Mutations in an antibody Fv directed at a Sulfurihydrogenibium PepSY domain-containing protein

The target is a PepSY domain-containing protein from Sulfurihydrogenibium sp.: MIAQIFNNMQFKLKNLARSKFYERKIFRMAEEITKRLIANQVNYDFMFSDNAVYIEELDKSGRVVEVVKLDLNTGEYVVMDLEKYLKGGY

The starting Fv, numbered sequentially along each chain, is: VH: QVQLVQSGAEVKKPGSSVKVSCKASGGSFSRTSVSWVRQAPGQGLEWMGGIVPIFDIANYAQKFQGRVTITADESSAYMELSSLRSEDTAVYYCATALPGPKSRALAYWGQGTLVTVSS VL: DIQMTQSPSTLSASVGDRVTITCRASQNVYTFVAWYQQKPGKAPNLLIYKASTLHTGVPSRFSGSGSGTEFTLTISSLQPDDLATYYCQQGNPPTTFGQGTKVEVK

Predicted starting complex, target first:
Amino acid sequence: MIAQIFNNMQFKLKNLARSKFYERKIFRMAEEITKRLIANQVNYDFMFSDNAVYIEELDKSGRVVEVVKLDLNTGEYVVMDLEKYLKGGY
Amino acid sequence: QVQLVQSGAEVKKPGSSVKVSCKASGGSFSRTSVSWVRQAPGQGLEWMGGIVPIFDIANYAQKFQGRVTITADESSAYMELSSLRSEDTAVYYCATALPGPKSRALAYWGQGTLVTVSS
Amino acid sequence: DIQMTQSPSTLSASVGDRVTITCRASQNVYTFVAWYQQKPGKAPNLLIYKASTLHTGVPSRFSGSGSGTEFTLTISSLQPDDLATYYCQQGNPPTTFGQGTKVEVK
């Protein structure tokens, strides 16, 4: 579910990531992501690591069903292998 | 490493509100999540809610939905609990999670803020 | 919500004893379990995260194991400094804590 949402905003995220003002680009990216997740009624949670954020899509029971890792420097994302993610393989 | 300093103890009347602050000493919250956990006297730990400050998005435990508001800026997080009752007497902690995937473990804790609700 | 149930509620042991505390989750929580130590009047301290990973600075006598619904915290040789209450926590949203296990030294 969230993979398609990220695919649809990939160009915009890459564009925002090219800003030379790091703090401003991160807030702008967060605004865009949040807007689209809310508009699509997605249940989600966020986790930071160094230069990345992980966006977890949750089902109605609160279980993780899909995970995207977003690189904050490039605006590029990867859909994580869910089984490997849940078992701590990353 | 990160030091979290909370506001001082408070004595409140039933029906009032309290706002507890949590400040990252020498740092910021822009790349972390902050949780609020309370502990009534002689009782266990109870997660109230949390916020991811850069996204300005808070989540609340169902028990507190409608009474708690969690907010943050770059260096501080705030928890406001309204319509206070005597059973809200507790120590309120802020805590930040370890970075990384799948870790929601709370590594850094504030010193706690005692809120006493009495008439 | 996922319920975490700890056992025992209170444990009395001698210095040098091997101590085991169990936590059961009401649903599969994979490895997303953390353990905390709390001494009276102090904030909790993180001991173990991701079920078995020792947090930096925690003595090696502490260890954790488990996955799915059953988890254990083990103290290989109890020390006087280990007198505390121990909590487990599951990290799936919304995060929840166990009710605690008070460890007393005989």
């Amino acid at each position: 579910m969230i993979a398609q949402i990220f695919n649809n905003m990939q160009f915009k995220l890459k564009n925002l990531a090219r800003s030379k003002f790091y703090e401003r680009k991160i807030f702008r990216m967060a605004e865009e992501i949040t807007k689209r997740l809310i508009a699509n009624q997605v249940n989600y949670d966020f986790m930071f690591s160094d230069n990345a954020v992980y966006i977890e899509e949750l089902d109605k029971s609160g279980r993780v069903v899909e995970v995207v890792k977003l690189d904050l420097n490039t605006g590029e994302y990867v859909v994580m292998d869910l089984e490997k993610y849940l078992k701590g393989g990353y | 490493q990160v030091q979290l300093v909370q506001s001082g103890a408070e004595v409140k009347k039933p029906g009032s509100s309290v706002k507890v602050s949590c400040k990252a000493s020498g740092g910021s919250f822009s790349r972390t999540s902050v949780s609020w956990v309370r502990q009534a006297p002689g009782q266990g730990l109870e997660w109230m809610g949390g916020i991811v400050p850069i996204f300005d998005i808070a989540n609340y435990a169902q028990k507190f939905q409608g009474r708690v508001t969690i907010t943050a800026d770059e260096s501080s997080a705030y928890m406001e609990l309204s319509s206070l009752r005597s059973e809200d007497t507790a120590v309120y902690y802020c805590a930040t999670a370890l970075p990384g995937p799948k870790s929601r473990a709370l590594a850094y804790w504030g010193q706690g803020t005692l809120v006493t609700v009495s008439s | 919500d996922i319920q975490m149930t700890q056992s025992p509620s209170t444990l009395s042991a001698s210095v040098g004893d091997r101590v085991t505390i169990t936590c059961r989750a009401s649903q599969n929580v994979y490895t997303f379990v953390a353990w905390y130590q709390q001494k009276p009047g102090k904030a909790p301290n993180l001991l173990i995260y991701k079920a078995s990973t020792l947090h930096t600075g925690v003595p090696s006598r502490f260890s954790g194991s488990g996955s799915g619904t059953e988890f254990t915290l083990t103290i290989s040789s109890l020390q006087p400094d280990d007198l505390a209450t121990y909590y487990c926590q599951q990290g799936n949203p919304p995060t929840t804590f166990g009710q605690g296990t008070k460890v007393e030294v005989k």

All structures and binding outcomes here come from computational prediction, not measurement.

Should VH p.Arg31Tyr, p.Val52His and p.Arg104Leu be made, recognition of the target is predicted to deteriorate relative to the starting reference. No reliable pose emerges. In the reference, VH Arg31 hydrogen-bonds to target Tyr22, Asn51 and the Asp50 backbone, VH Val52 rests on target Phe46 and Phe48, and VH Arg104 forms salt bridges with target Asp45 and Glu56. Losing these charges or placing polar histidine against the aromatic rings could each be costly.

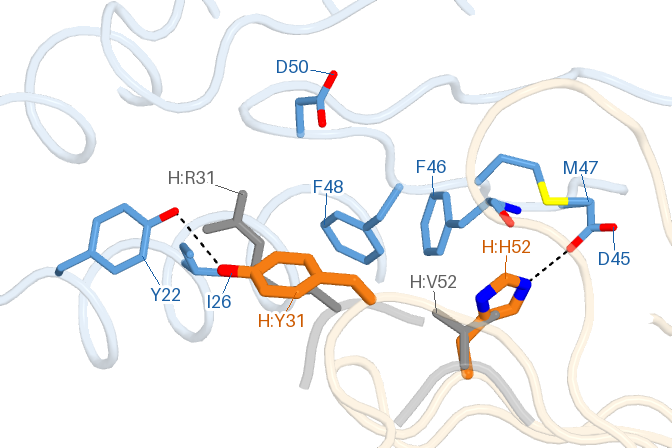
VH p.Arg31Tyr and p.Val52His near target Tyr22, Phe46 and Phe48, with old side chains gray, new ones orange and target residues blue. Each close-up shows one of several predicted models, with close polar atoms joined by dashes; some don't hold up in repeat predictions, and the text doesn't count them.

After VH p.Arg31Val, p.Phe55Glu and p.Lys102Phe, the binder shows a predicted loss in affinity relative to the reference. Its placement is uncertain. VH Phe55 normally lies among target Ala30, Phe46, Phe48 and Val53, a nonpolar patch that probably suits a carboxylate poorly, although the other mutations may contribute.

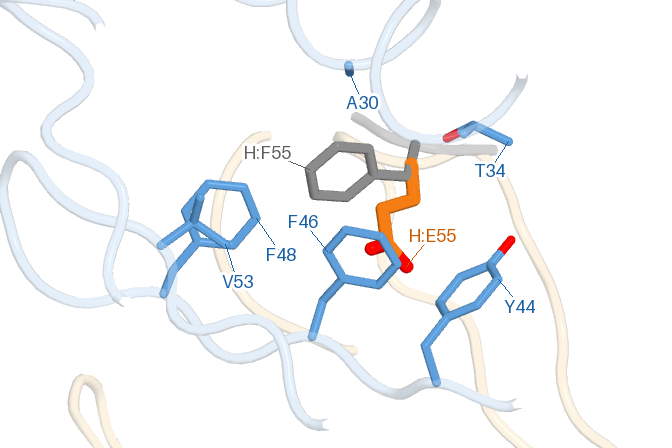
VH p.Phe55Glu, overlaid on the reference pose, near target Ala30, Phe46, Phe48 and Val53.

Combining VH p.Ile57Val and p.Lys102Asn with VL p.Phe32Trp is likely an improvement in modelled binding. VL Phe32 packs against target Leu86, whereas the larger tryptophan reaches target Met47 and Tyr85 and hydrogen-bonds to the Leu86 backbone, plausibly through its indole NH. VH Val57 keeps target Tyr44 and exchanges Thr34 for Phe46, while VH Asn102 only grazes target Tyr85, where lysine packed. Tryptophan is an attractive but unisolated explanation. This variant becomes the reference.

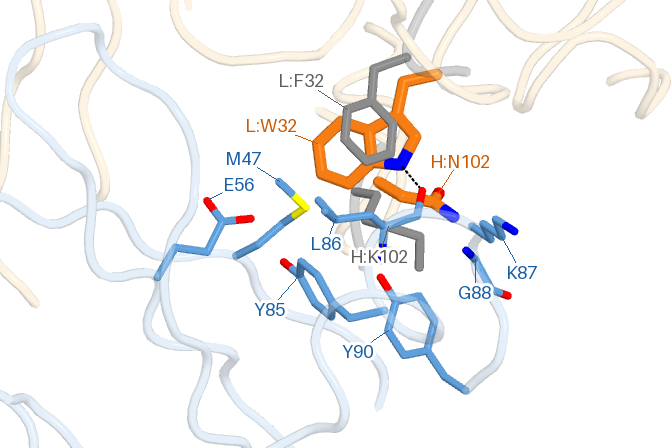
VH p.Lys102Asn and VL p.Phe32Trp near target Met47, Tyr85 and Leu86.

Should VH p.Ser30Arg, p.Val52Ile and p.Pro101Tyr be introduced, predicted recognition deteriorates sharply. The complex cannot be modelled with confidence. In the reference, VH Pro101 nestles against target Tyr54, Tyr85 and Tyr90. Proline both stacks against aromatic rings and restrains the backbone, so replacing it may unsettle CDR-H3.

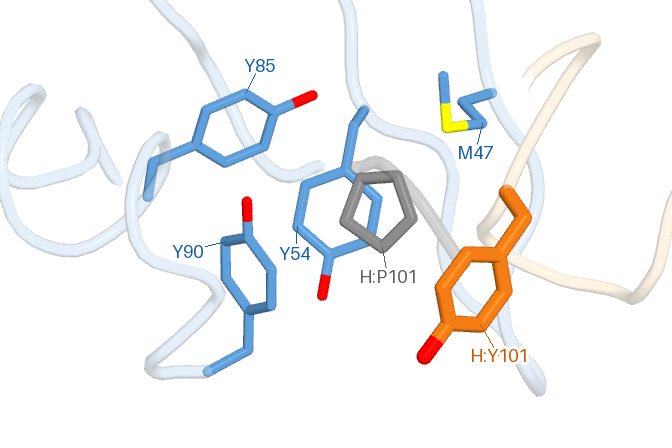
VH p.Pro101Tyr, overlaid on the reference pose, near target Tyr54, Tyr85 and Tyr90.

After VH p.Phe55Met, p.Gly100Phe and p.Pro101Arg, computed affinity falls below that of the reference. VH Met55 retains target Ala30, Phe46 and Phe48 but gives up Ile33 and Val53, and VH Val52 loses target Phe46. VH Arg101 packs on target Tyr90 and bonds to its backbone, but leaves Tyr54 and Tyr85. VH Phe100 takes up those rings and keeps the backbone hydrogen bond to target Phe48, apparently without offsetting the losses.

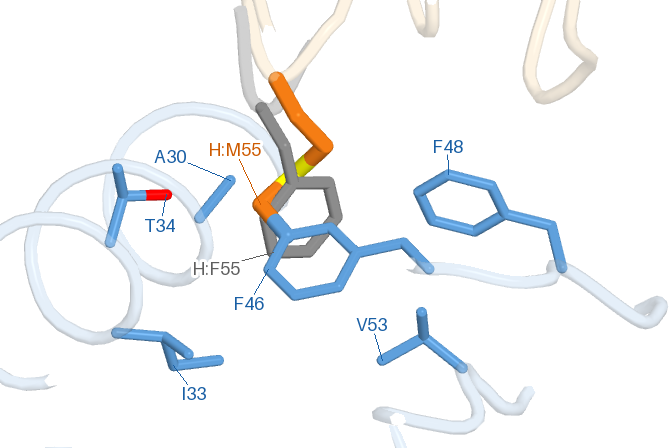
VH p.Phe55Met near target Ala30, Ile33, Phe46, Phe48 and Val53.

The set VH p.Ser33Phe, p.Val52Ile and p.Pro101Tyr is likely a major setback for predicted binding. No dependable pose is available to explain it. VH Ser33 has no steady target contact to lose, but a phenyl ring there might crowd the interface, and the proline among the target tyrosines is again removed.

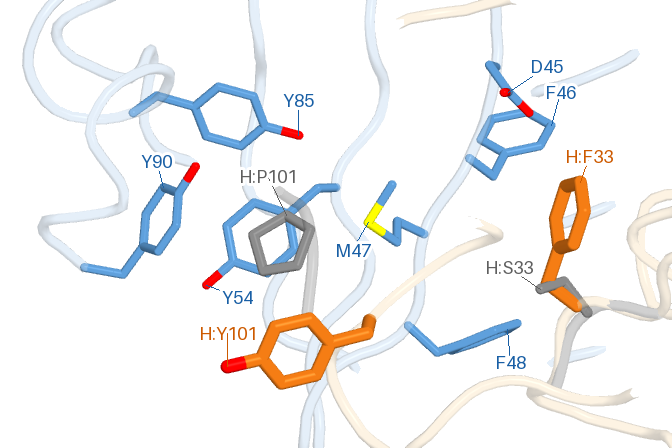
VH p.Pro101Tyr and p.Ser33Phe, overlaid on the reference pose, near target Phe46, Phe48, Tyr54 and Tyr85.

Should VH p.Val57Tyr and p.Asn102Gln be made, recognition is expected to improve. VH Tyr57 keeps valine's packing on target Tyr44 and Phe46, adds Asp45 and hydrogen-bonds to the Tyr44 backbone. VH Gln102, a methylene longer than asparagine, bonds to the target Tyr85 backbone and packs on Tyr85 and Gly88. VL Trp32 also gains packing on target Leu86. Longer reach may help at either mutated site, and both mutations enter the reference.

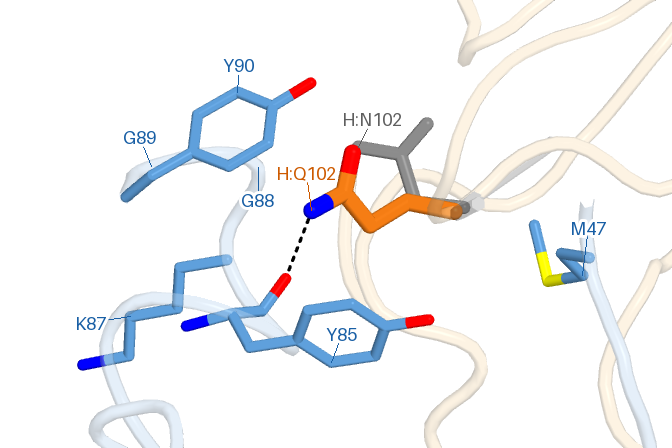
VH p.Asn102Gln near target Met47, Tyr85 and Gly88.

After VH p.Val52Ile and p.Phe55Tyr, the binder shows a large predicted loss in affinity. Its pose is unresolved. In the reference, VH Phe55 is surrounded by target Ala30, Ile33, Phe46, Phe48 and Val53, where an added hydroxyl might lack both room and a polar partner. The contribution of isoleucine cannot be separated.

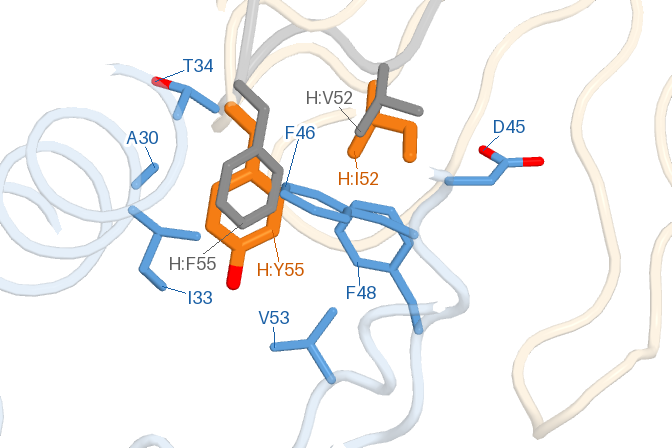
VH p.Phe55Tyr and p.Val52Ile near target Ala30, Ile33, Phe46, Phe48 and Val53.

Pairing VH p.Arg31Asn and p.Pro101Phe with VL p.Tyr30Leu is likely a severe setback in computed binding. The model finds no convincing pose. Besides removing the proline, the variant shortens VH Arg31, which now lies against target Phe48. Leucine also cannot reproduce the hydrogen bond from VL Tyr30 to target Arg63.

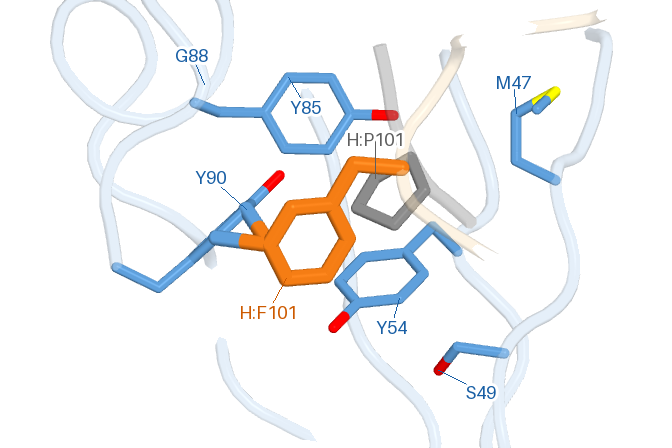
VH p.Pro101Phe near target Tyr54, Tyr85 and Tyr90.

Should VH p.Arg31Val and p.Pro101Tyr be combined, predicted recognition deteriorates greatly. The binding geometry is again uncertain. Valine may be too short to replace arginine against target Phe48, and tyrosine lacks proline's backbone restraint. Either could be responsible.

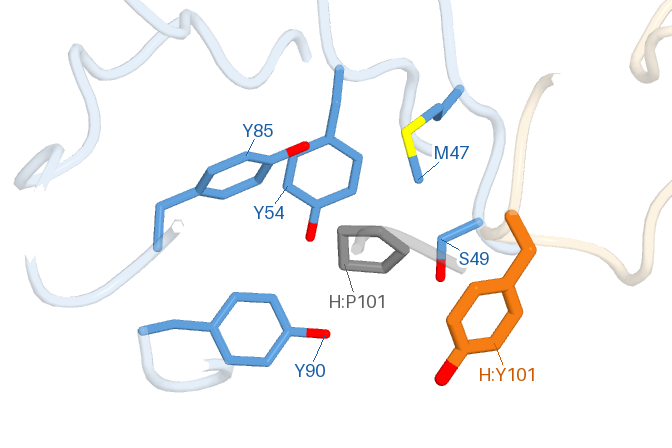
VH p.Pro101Tyr, overlaid on the reference pose, near target Met47, Tyr54, Tyr85 and Tyr90.

After VH p.Phe55Ser, p.Gly100Pro and p.Arg104Asp, expected affinity drops far below that of the reference. With no trustworthy pose, only chemistry suggests why. Serine would leave the nonpolar patch largely uncovered. Proline lacks an amide hydrogen and could disturb the backbone pairing of VH Gly100 with target Phe48, while aspartate would face the like charges of target Asp45 and Glu56.

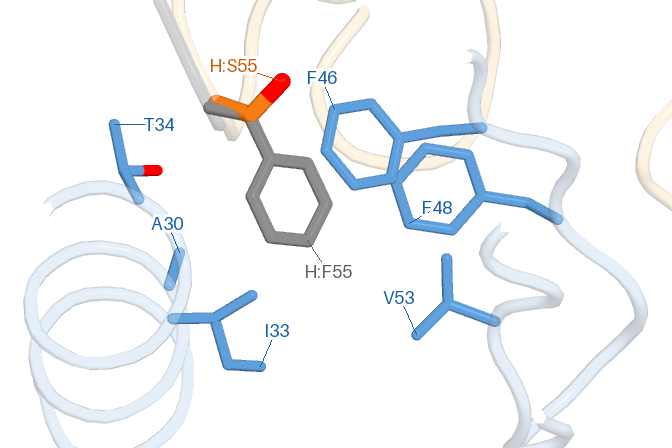
VH p.Phe55Ser, overlaid on the reference pose, near target Ala30, Ile33, Phe46 and Val53.

The combination of VH p.Asn59Glu and p.Arg104Phe with VL p.Trp32Leu is likely a substantial setback in modelled affinity. No clear pose results. The variant removes the salt bridges of VH Arg104 and puts an acid at VH 59, which borders target Asp45. Leucine also lacks the broad ring and hydrogen-bond donor that VL Trp32 offers to target Tyr85 and Leu86.

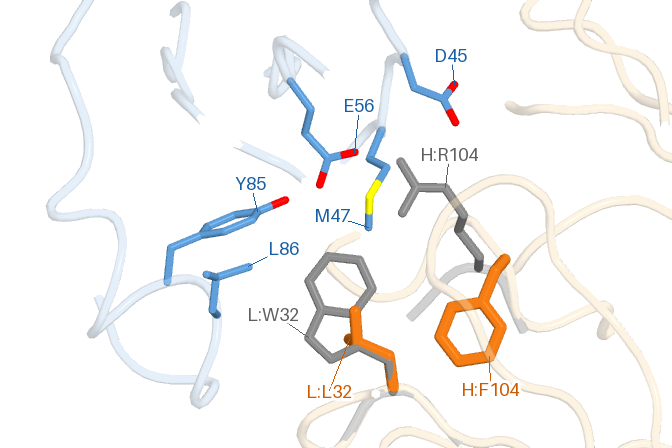
VH p.Arg104Phe and VL p.Trp32Leu, overlaid on the reference pose, near target Asp45, Glu56, Tyr85 and Leu86.

Should VH p.Ser30Arg, p.Val52Ile and p.Ser103Gly be made, recognition is predicted to improve. Where serine only brushed target Phe48, VH Arg30 forms a salt bridge with target Glu23. VH Ile52 adds target Met47 to Phe46 and Phe48, and VH Gly103 gives up a marginal contact with Met47. CDR-H2 appears to shift: VH Ile54 gains target Tyr22, VH Asp56 gains target Phe27, and VH Phe55 trades target Phe48 for Ile26. The gain comes despite VH Tyr57 and Gln102 losing their hydrogen bonds to the target backbone. VH Arg30 and Ile52 both occur in earlier unfavorable variants, so accompanying mutations or the background probably explain those results. This variant becomes the reference.

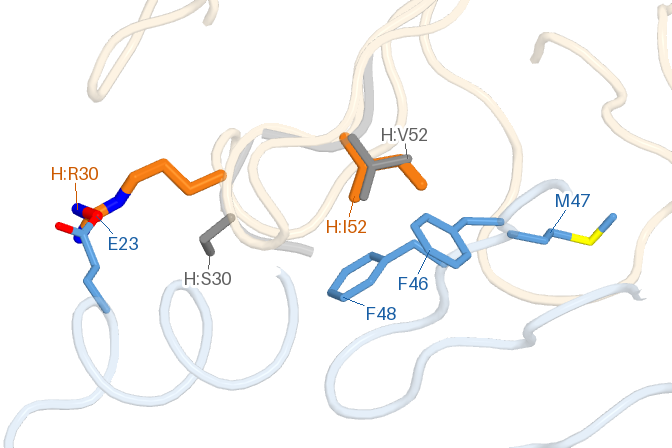
VH p.Val52Ile and p.Ser30Arg near target Glu23, Phe46, Met47 and Phe48, with the earlier binder overlaid on the new pose.

After VH p.Pro101Tyr, p.Gln102Asn and p.Ala105Ser, the binder shows a predicted loss in affinity. VH Tyr101 is accommodated, keeping proline's tyrosine partners, adding target Met47 and Gly88, and bonding to the Tyr85 backbone. VH Asn102 and Ser105 contribute little or no contact. However, VH Gly100 loses its backbone bond to target Phe48, VH Arg31 leaves that ring, and VL Tyr30 loses its bond to target Arg63. Local packing seems to come at the expense of the wider fit.

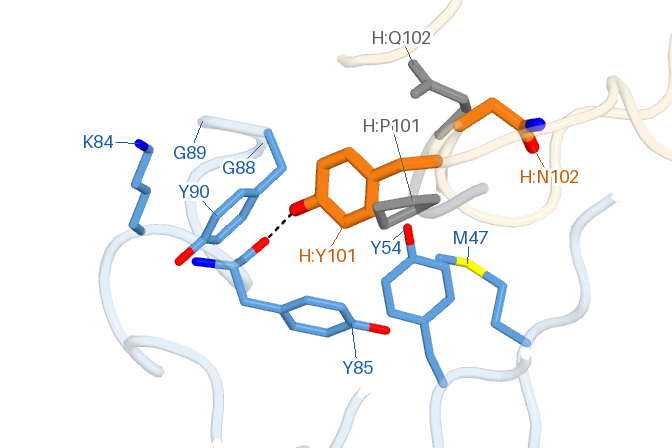
VH p.Pro101Tyr and p.Gln102Asn near target Met47, Tyr54, Tyr85 and Tyr90.

Making VH p.Tyr57Val, p.Pro101Tyr and p.Gln102Asn together is likely a large setback for predicted binding. No pose is well supported. In addition to the CDR-H3 changes just seen, the variant removes the hydrogen bond that VH Tyr57 now makes to target Asp45, which may deepen the loss.

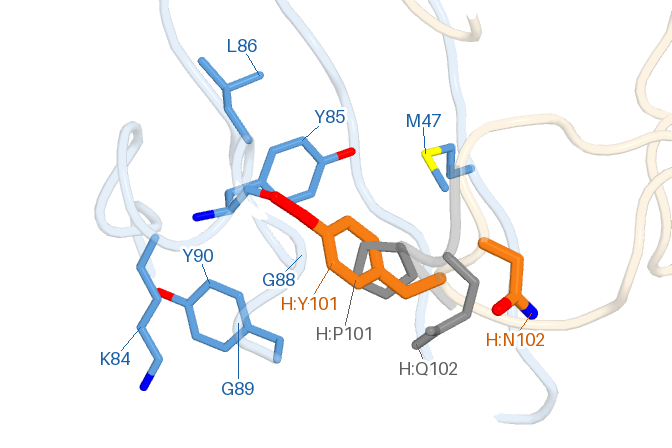
VH p.Pro101Tyr and p.Gln102Asn near target Met47, Tyr85, Gly88 and Tyr90.

Should VH p.Ile54Val, p.Phe55Glu and p.Arg104Phe be introduced, computed recognition deteriorates markedly. The pose is indeterminate. Valine trims a side chain that rests on target Tyr22, Ile26 and Phe48, glutamate brings charge to the nonpolar patch, and phenylalanine cannot pair with target Asp45 and Glu56. Any of these could contribute.

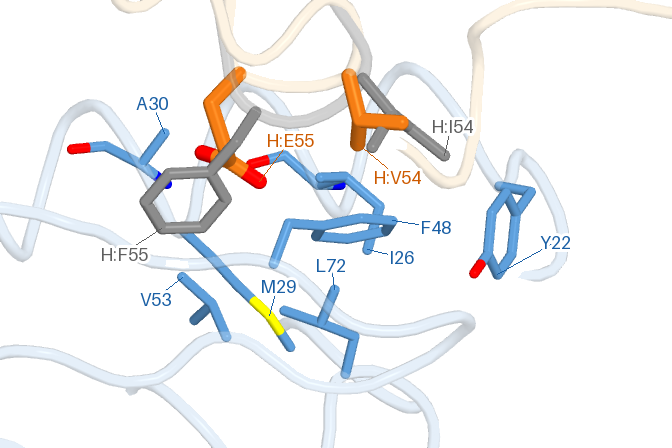
VH p.Phe55Glu and p.Ile54Val, overlaid on the reference pose, near target Tyr22, Ile26, Ala30 and Val53.

The best design carries VH p.Ser30Arg, p.Val52Ile, p.Ile57Tyr, p.Lys102Gln and p.Ser103Gly with VL p.Phe32Trp. It is predicted to bind far better than the starting Fv, with moderate confidence in the interface. Its sequence is: VH: QVQLVQSGAEVKKPGSSVKVSCKASGGSFRRTSVSWVRQAPGQGLEWMGGIIPIFDYANYAQKFQGRVTITADESSAYMELSSLRSEDTAVYYCATALPGPQGRALAYWGQGTLVTVSS VL: DIQMTQSPSTLSASVGDRVTITCRASQNVYTWVAWYQQKPGKAPNLLIYKASTLHTGVPSRFSGSGSGTEFTLTISSLQPDDLATYYCQQGNPPTTFGQGTKVEVK

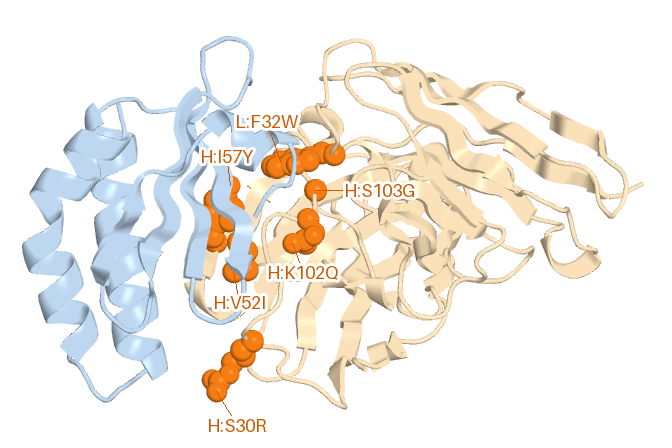
The whole final complex, with the target pale blue, the binder pale orange and side chains that differ from the start as orange spheres.

Although no mutation is tested alone, the predictions favor nonpolar cover for target Ile26, Ala30, Phe46, Phe48 and Val53, supplied by VH Ile52, Ile54 and Phe55. They favor arginine at VH 104 for target Asp45 and Glu56, at VH 30 for target Glu23, and at VH 31 for target Tyr22, Phe48 and Asn51. VH Gly100 pairs with the target Phe48 backbone, and compact VH Pro101 sits among target Tyr54, Tyr85 and Tyr90. Aromatics that also hydrogen-bond suit VH 57 at target Asp45, VL 30 at target Arg63 and VL 32 at target Leu86. The predictions argue against polar or flexible replacements for VH Phe55, bulky residues at VH 101, and removing the positive charge at VH 31 or 104.